# Building a minibinder for a DUF1828 domain-containing protein

The surface to be covered is a greasy groove with charged edges. Two helices of the target supply most of it, and strands and loops beside them fill in the rest. The target is a DUF1828 domain-containing protein from Pseudomonadota, and the binder is a minibinder of 94 residues. Everything here, structures and outcomes alike, is a computed prediction; nothing has been measured.

Target sequence: MASLPISESAVRKAVEDAVSDLVRVSAWGEFAFVNLPIFMPSGAPATVRVRAHRDGFEIDDGGFAYRELEALGFERSFPSEAGKAADAEELQKDRRRIWVVVPGGELMRAVCDVALASRNVVAAVYDRMIDADAAEIEDYLQERLFSVFGADHVEPHEKVKGASTKDWEFSGVVHLQSGLVVFQAVSNQANSINRASTAFHDLRELPNPPQRVAVVKDKAALGANLSILSQAGRVIQGDQTDEVYRSAAA

Starting design: SEDEIKLAFRELASISPEEIYQELKSIFERILELYQQLKGTGDKELFMKEARKIFFEAAREFFKKKGINPNNEELIELLFETFISSMMKIFNLN

Predicted structure:
Amino acid sequence: MASLPISESAVRKAVEDAVSDLVRVSAWGEFAFVNLPIFMPSGAPATVRVRAHRDGFEIDDGGFAYRELEALGFERSFPSEAGKAADAEELQKDRRRIWVVVPGGELMRAVCDVALASRNVVAAVYDRMIDADAAEIEDYLQERLFSVFGADHVEPHEKVKGASTKDWEFSGVVHLQSGLVVFQAVSNQANSINRASTAFHDLRELPNPPQRVAVVKDKAALGANLSILSQAGRVIQGDQTDEVYRSAAA
Amino acid sequence: SEDEIKLAFRELASISPEEIYQELKSIFERILELYQQLKGTGDKELFMKEARKIFFEAAREFFKKKGINPNNEELIELLFETFISSMMKIFNLN
Repeated sequence: MASLPISESAVRKAVEDAVSDLVRVSAWGEFAFVNLPIFMPSGAPATVRVRAHRDGFEIDDGGFAYRELEALGFERSFPSEAGKAADAEELQKDRRRIWVVVPGGELMRAVCDVALASRNVVAAVYDRMIDADAAEIEDYLQERLFSVFGADHVEPHEKVKGASTKDWEFSGVVHLQSGLVVFQAVSNQANSINRASTAFHDLRELPNPPQRVAVVKDKAALGANLSILSQAGRVIQGDQTDEVYRSAAA
Repeated sequence: SEDEIKLAFRELASISPEEIYQELKSIFERILELYQQLKGTGDKELFMKEARKIFFEAAREFFKKKGINPNNEELIELLFETFISSMMKIFNLN
């Protein structure tokens, strides 16, 4: 019998099998551990536990969000963040876990709800960490841009459309007779660096690309990551002279 | 058009199952986040419309990367319908 690798039914079955394989279940003790393709900021999968309950099933995150926060040193944020997530999704929380009890017909929906809530608790703290670092640099940057270029020429938080058609928000956009210049405050966090680099590369592909300037606190602190930014745009330190700012904008 | 679809199926079959799985995994996460945002509204039509946009955008980009015609909307529609039907059945998203 000849094997034919190309057919509509073969492609359809491959998709159906792949969707079925998105759920991984393993039993251990009184729990079924369910992994979905939902990931913590750390890259670890968000895992939930399921066990029998007289009213159906109990689903919880097994303290996994708490442990992710503990690894970052922010476990004290768990009660507040878990409370917000629990209220938003009609879930419950304990000191170290997010949970719910549902009848059997709601089992997989509840698994999704708990997994997303668990991930969102960690993501909220992670976003605040990045926001705090970048916000300090950004405040200083905006003051310098107003001083160097004049308030009439500087628009903070302006969006500029890239070649991908995505709108990118920048710390400050300077409107000069020669064209636009985008300035972005960049911390030494990987997400901050990668976002700026991606945005700059997207703008670079425009027919008349704006100048792209990353502003950092300390170039040396970036180490090897400095080249990621400098490949996509110009990099200056925030405390450099007015002439450096004007030159980067040229 | 039927010949274009058969060619596209041949090209898809040459892609490793692992690469297809990784792409579907990314799409799944985006659609589940959309579900979480919209489930309180009860607007199932909006969910399907936005889920379709997410899938088509991702599929076109994936096809471009693999040298498959990204404008083969009949094929992408078939893949979306198969994916979303399977996802909603398995996860009881109604």

On the target, V11, V15, V19 and L22 form a nonpolar stripe along one helix, with the charged E8, R12 and E16 close by. A second helix offers M108, V111, C112 and L116, along with the charged R109 and D113. The loop residues V23, L36, P37 and I38 add more nonpolar surface, and E89 adds a negative charge.

The starting binder meets this surface mostly with helices 2 and 4, helped by F9 on helix 1. Its F28 lies against the target's L22 and P37, its F91 reaches V23, L36, M108 and C112, and its K39 forms salt bridges with E89 and D113. This design is the first running best. Each mutant below is built on the running best of its moment.

## F28K, F83I and N94D

What happens when F28 and F83, on helices 2 and 4, become lysine and isoleucine while N94, in the end loop, becomes aspartate?

Computed binding goes down sharply, and the starting design remains the running best. F28 had been resting on the target's L22 and P37, F83 on V19, and N94 only grazed R109. The mutant has no reliably predicted placement, so its new contacts cannot be read. A likely contributor is K28, which brings a positive charge to a nonpolar patch, but the three replacements were not separated.

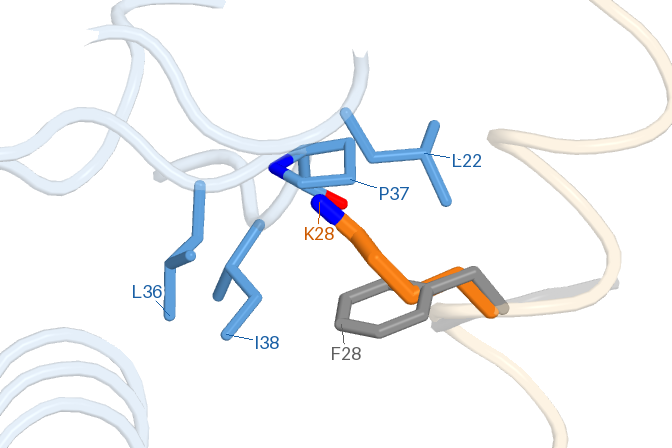
The F28K replacement, with the old side chain gray, the new one orange and the target's L22, L36, P37 and I38 blue; the mutant is laid onto the earlier design's pose. Each close-up shows one of several predicted models, with close polar atoms joined by dashes; the description keeps to bonds found in a majority of the models.

## L78F and S86A

What if two helix 4 residues change together, L78 to phenylalanine and S86 to alanine?

This pair is predicted to improve binding by a large margin, and both replacements are carried forward. F78 touches the same target residues as L78 did, E8 and R12. A86 keeps the contact with V19 and adds E16. Nearby, the binder's M87 now reaches V19, V23 and M108. There are losses too: F28 leaves L22, E33 gives up its salt bridge with R119, and Q36 its H-bond to E89. The gain may come from greater nonpolar contact along helix 4, though the share owed to each replacement is unknown.

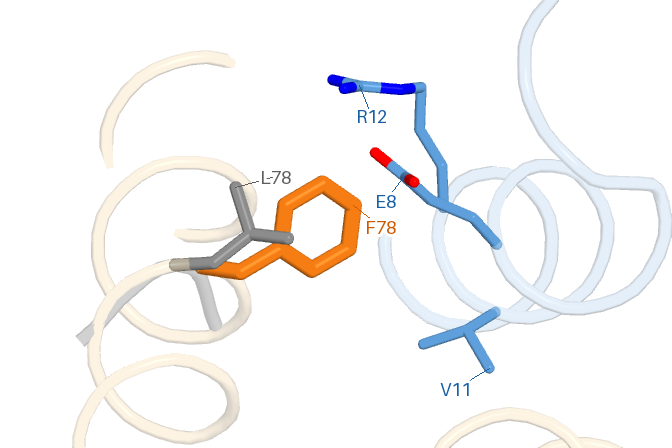
The L78F replacement beside the target's E8, V11 and R12, with the old binder laid onto the new pose.

## A86S, M87D and F91Y

Helix 4 again: what do serine at A86, aspartate at M87 and tyrosine at F91 do as a set?

The predicted effect is strongly negative, so none of the three is kept. In the running best, A86 touches the target's E16 and V19, M87 lies among V19, V23 and M108, and F91 fits against V23, L107, M108 and V111. The model finds no dependable pose for the mutant. All three replacements add polarity, and D87 adds a full negative charge where the neighbors are nonpolar, which probably hurts.

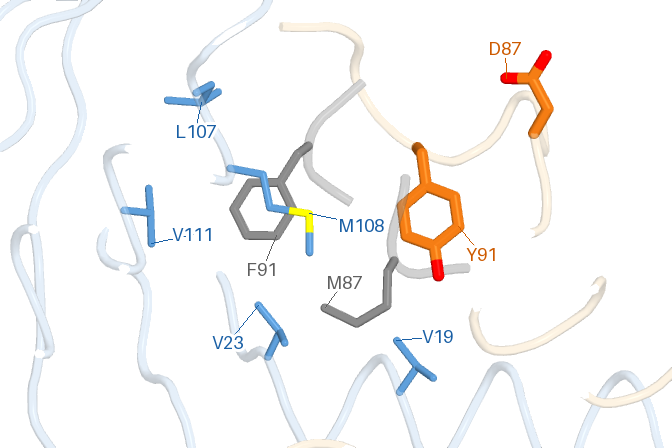
The F91Y and M87D replacements near the target's V19, V23, L107, M108 and V111, with the mutant laid onto the earlier design's pose.

## F9Y, L12I and T82R

Can helix 1 take tyrosine at F9 and isoleucine at L12 while helix 4 takes arginine at T82?

Together they are expected to hurt binding badly, and the running best stands. F9 had covered the target's S7, E8 and V11, L12 had touched V11, and T82 had sat against R12 and V15. With the replacements in place, the binder's position becomes too uncertain to interpret. One plausible problem is charge: R82 would put a second positive group near the target's R12. The two helix 1 changes are milder, but their effects cannot be told apart here.

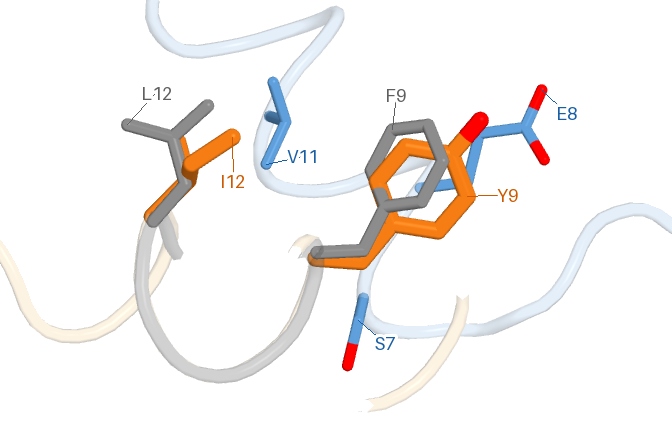
The F9Y and L12I replacements near the target's S7, E8 and V11, with the mutant laid onto the earlier design's pose.

## F9M, L24I and F78N

What follows from methionine at F9 on helix 1, isoleucine at L24 on helix 2 and asparagine at F78 on helix 4?

Computed binding again falls a long way, and all three are dropped. The lost residues had distinct jobs: F9 on the target's S7, E8 and V11, L24 on V15, and F78 on E8 and R12. No trustworthy arrangement replaces them. The mutant gives up two aromatic side chains at once, and N78 is both smaller and more polar than F78, so a loss of nonpolar contact is a reasonable guess.

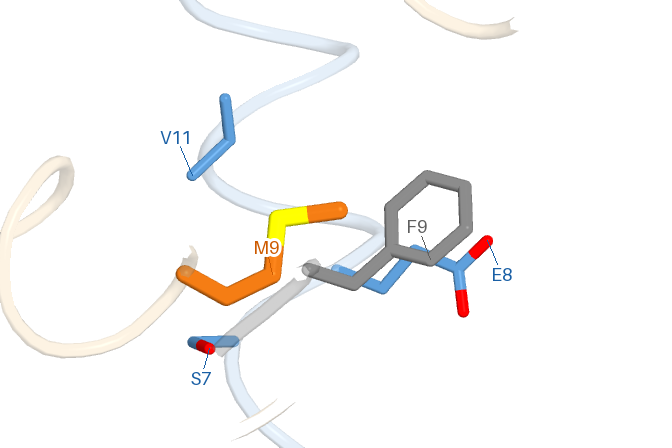
The F9M replacement near the target's S7, E8 and V11.

## K25N and F28I

Two helix 2 residues change here, K25 to asparagine and F28 to isoleucine. How does the mutant fare?

Far worse than the running best, by prediction, so K25 and F28 stay. K25 had lain along the target's L22, P37 and F39, and F28 against P37. The mutant's pose is not predicted with confidence. N25 is shorter than lysine and I28 has no aromatic ring, so the pair may cover the loop around P37 less well. Neither was tried alone.

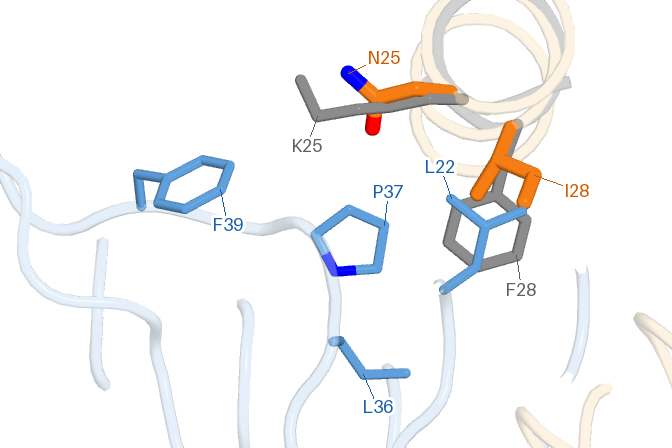
The K25N and F28I replacements near the target's L22, L36, P37 and F39, with the mutant laid onto the earlier design's pose.

## I90W and F91M

Suppose neighboring helix 4 residues swap character, with I90 becoming tryptophan and F91 becoming methionine. Does the interface hold?

It does not: the pair is predicted to impair binding severely and goes no further. I90 had touched the target's V19 and V23, while F91 filled a space lined by V23, L107, M108 and V111. What the new side chains touch is left unresolved. W90 is much bulkier than isoleucine and M91 lacks a ring, so a poor fit at either position could be responsible.

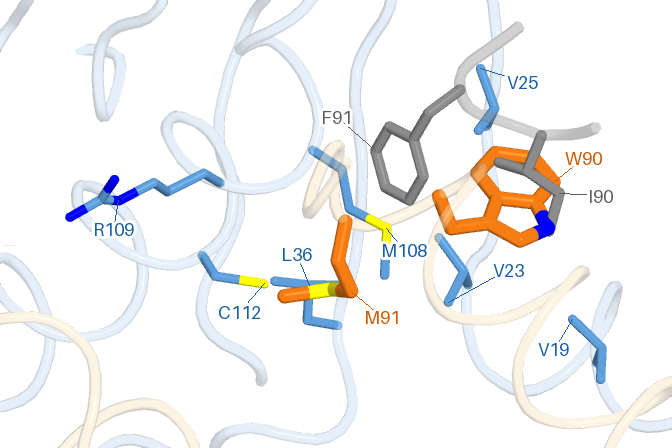
The I90W and F91M replacements near the target's V19, V23, V25, L36, M108, R109 and C112, with the mutant laid onto the earlier design's pose.

## Q36M and A86L

What if Q36 on helix 2 becomes methionine and A86 on helix 4 becomes leucine?

The predicted effect is negative, and large, so the running best is unchanged. Q36 had rested on the target's L116, and A86 on E16 and V19. Although both new side chains are nonpolar, the model cannot place the mutant with confidence. L86 is bulkier than alanine and may crowd a close contact, but M36 could also be at fault.

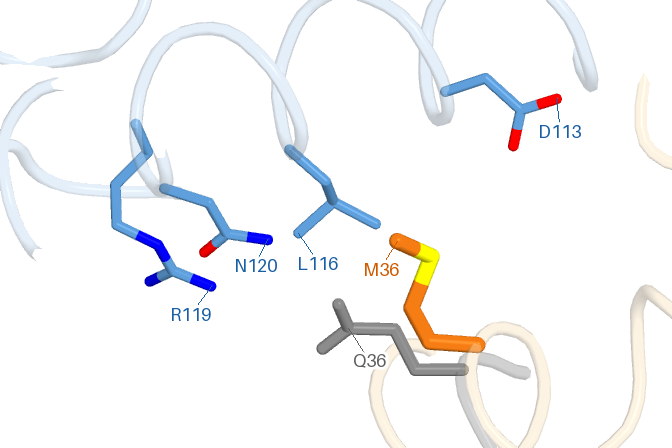
The Q36M replacement near the target's D113, L116, R119 and N120, with the mutant laid onto the earlier design's pose.

## E2K and F78L

Here E2, near the start of helix 1, becomes lysine, and F78 on helix 4 returns to the original leucine. What does that do?

Computed binding drops steeply, and neither replacement is kept. E2 had no steady contact with the target, whereas F78 touched E8 and R12. The new pose is too uncertain to compare with the old one. Leucine is smaller than phenylalanine and not aromatic, which may matter beside R12. Still, E2K reverses a charge in the same mutant, so F78L cannot take all the blame.

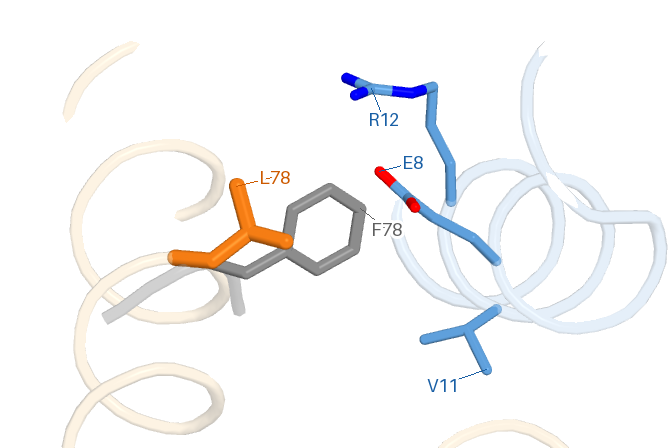
The F78L replacement near the target's E8, V11 and R12, with the mutant laid onto the earlier design's pose.

## F28Q, F91Y and L93E

How does the binder respond to glutamine at F28 on helix 2, tyrosine at F91 on helix 4 and glutamate at L93 in the loop that follows?

Poorly: the set is expected to hurt binding a great deal, and F28, F91 and L93 remain. F28 had met the target's P37, and F91 had met V23, L107, M108 and V111; L93 had no lasting contact. No firm pose emerges for the mutant. Each replacement adds polarity, which suits the nonpolar surroundings of F28 and F91 badly, though the three effects remain tangled.

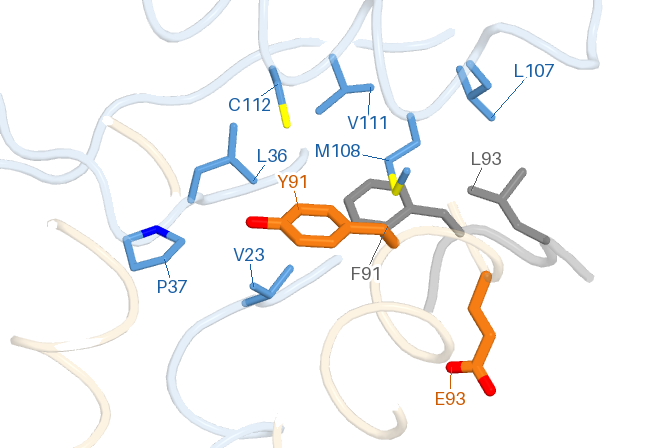
The F91Y and L93E replacements near the target's V23, L36, P37, L107, M108, V111 and C112.

## A13S and F28V

Would serine at A13 on helix 1 and valine at F28 on helix 2 be accepted?

Not according to the prediction, which puts this mutant far behind the running best. A13 had only skimmed the target's S7, A10 and V11, while F28 had lain against P37. The replacements leave no clear binding pose. V28 is nonpolar but smaller than phenylalanine and without its ring, so lost coverage of P37 is a fair inference, with some doubt left by A13S.

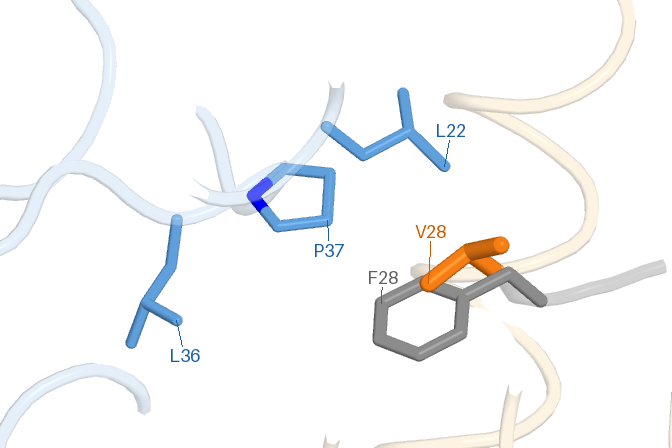
The F28V replacement near the target's L22, L36 and P37.

## I15V, M87L and I90Q

What comes of valine at I15, in a loop, combined with leucine at M87 and glutamine at I90 on helix 4?

Computed binding goes up, a clear gain, and all three replacements join the running best. Position 15 has no steady target contact before or after. L87 keeps V19 but gives up V23 and M108. Q90 still touches V23, adds V25, and its side chain forms an H-bond to the backbone of V23. Elsewhere F28 gains V23, while F91 trades L107 for L36. The new H-bond is a plausible source of the gain, but the replacements were not tested singly.

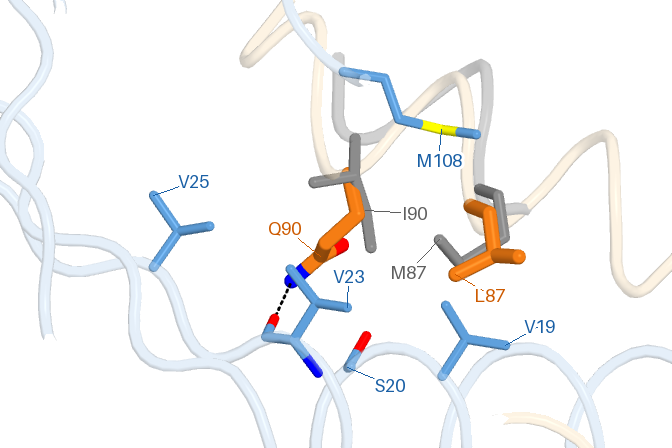
The I90Q and M87L replacements near the target's V19, S20, V23, V25 and M108.

## L24P and L87F

Next, L24 in helix 2 becomes proline and L87 in helix 4 becomes phenylalanine. What changes?

A great deal, and for the worse: binding is predicted to be strongly impaired, and both are discarded. The binder shifts on the target. P24 loses the contact L24 had with V15, and F87 only skims V19. Contacts from F9 to S7, L12 to V11 and Y21 to D21 also disappear, despite gains such as a salt bridge between E29 and R119. Proline disrupts helices, so P24 probably contributes to the shift.

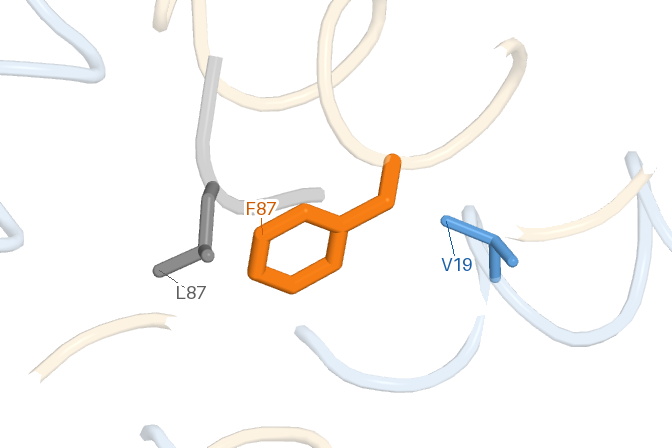
The L87F replacement near the target's V19, with the old binder laid onto the new pose.

## L12G, A13R and K39Y

What if helix 1 takes glycine at L12 and arginine at A13 while helix 2 takes tyrosine at K39?

The predicted effect is heavily negative, leaving the running best as it was. L12 had touched the target's V11, A13 had touched S7, and K39 had formed salt bridges with E89 and D113. The mutant's placement is unreliable. Y39 has no positive charge to offer those two acids, a likely cost, but L12G also removes a nonpolar side chain.

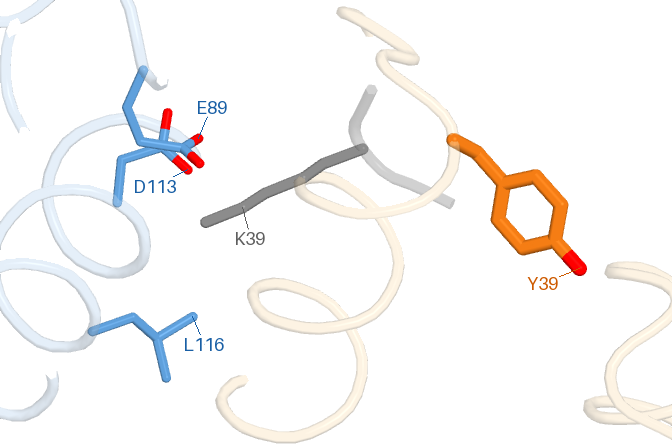
The K39Y replacement near the target's E89, D113 and L116, with the mutant laid onto the earlier design's pose.

## L24W, L87Y and Q90I

What happens with tryptophan at L24 on helix 2, tyrosine at L87 and a return to isoleucine at Q90, both on helix 4?

This combination is expected to hurt, and by a wide margin, so L24, L87 and Q90 stay. L24 had touched the target's V15, L87 had touched V19, and Q90 had held its H-bond to the backbone of V23. No confident pose shows what takes their place. I90 cannot make that side-chain H-bond, and W24 and Y87 are much larger than leucine; any of these could matter.

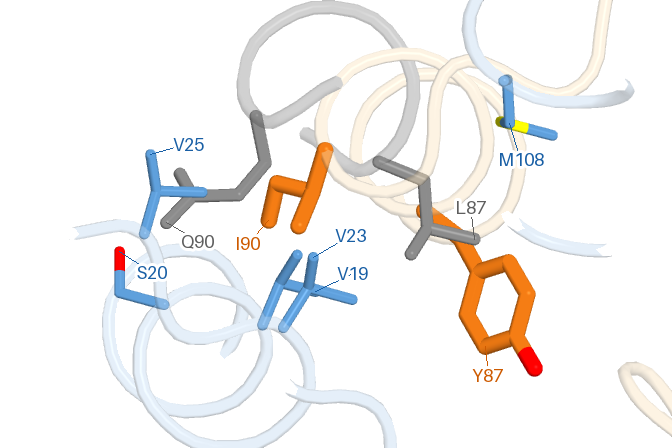
The Q90I and L87Y replacements near the target's V19, S20, V23, V25 and M108, with the mutant laid onto the earlier design's pose.

## K25L, E57D and F83Y

Finally, how does the binder do with leucine at K25 on helix 2, aspartate at E57 on helix 3 and tyrosine at F83 on helix 4?

It is predicted to improve binding, by a clear step, and all three replacements are kept. L25 holds L22 and adds P37, while Y83 stays on V19 and position 57 remains out of steady contact. The binder's L32 gains C112 and L116, F91 gains C112, and F28 gives up V23. A nonpolar L25 suits L22 and P37, which may explain part of the gain.

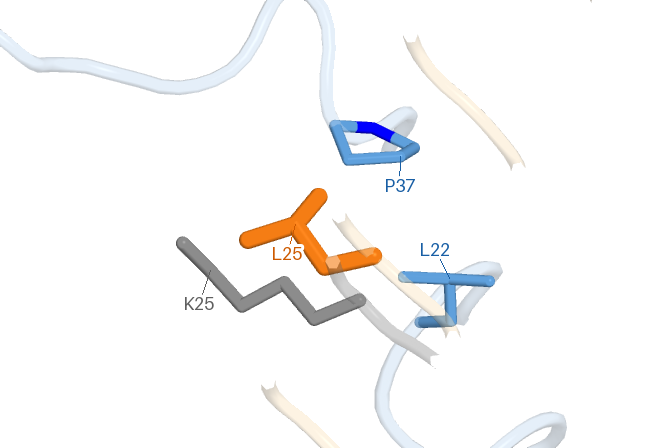
The K25L replacement near the target's L22 and P37.

## The overall best

This last mutant is the overall best, with predicted binding far better than the starting design's. It carries I15V, K25L, E57D, L78F, F83Y, S86A, M87L and I90Q.

Final design: SEDEIKLAFRELASVSPEEIYQELLSIFERILELYQQLKGTGDKELFMKEARKIFFDAAREFFKKKGINPNNEELIEFLFETYISALMKQFNLN

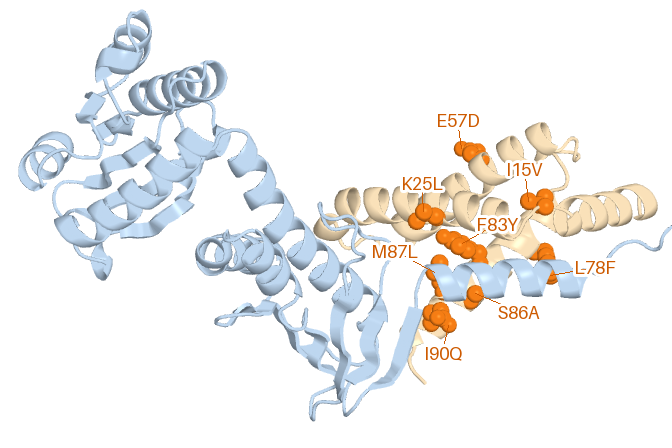
The whole final complex, with the target pale blue, the binder pale orange and the side chains that differ from the start shown as orange spheres.

## What this target wants from a binder

The predictions favor a nonpolar face on helices 2 and 4, with a few polar contacts placed precisely. On helix 2, F28 is worth keeping: lysine, isoleucine, glutamine and valine all came with large predicted losses, though always beside other replacements. Leucine serves well at position 25, over the target's L22 and P37, and at position 24, near V15. K39 answers the negative charges of E89 and D113.

On helix 4, F91 looks best left alone, since mutants with tyrosine or methionine there fell far behind. Position 78 favors phenylalanine beside E8 and R12, and position 86 favors small, nonpolar alanine. Position 87 works with methionine or leucine, while aspartate, phenylalanine and tyrosine appeared only in losing mutants. Q90 earns its place through an H-bond to the backbone of V23, and tyrosine is accepted at position 83 against V19. On helix 1, F9 and L12 are the safer choices near V11.

What the predictions advise against is charge or added polarity in the nonpolar center, oversized side chains where helix 4 meets V19 and V23, and proline within helix 2. Most replacements were tested in groups, so these are well-grounded starting points rather than proven rules for single residues.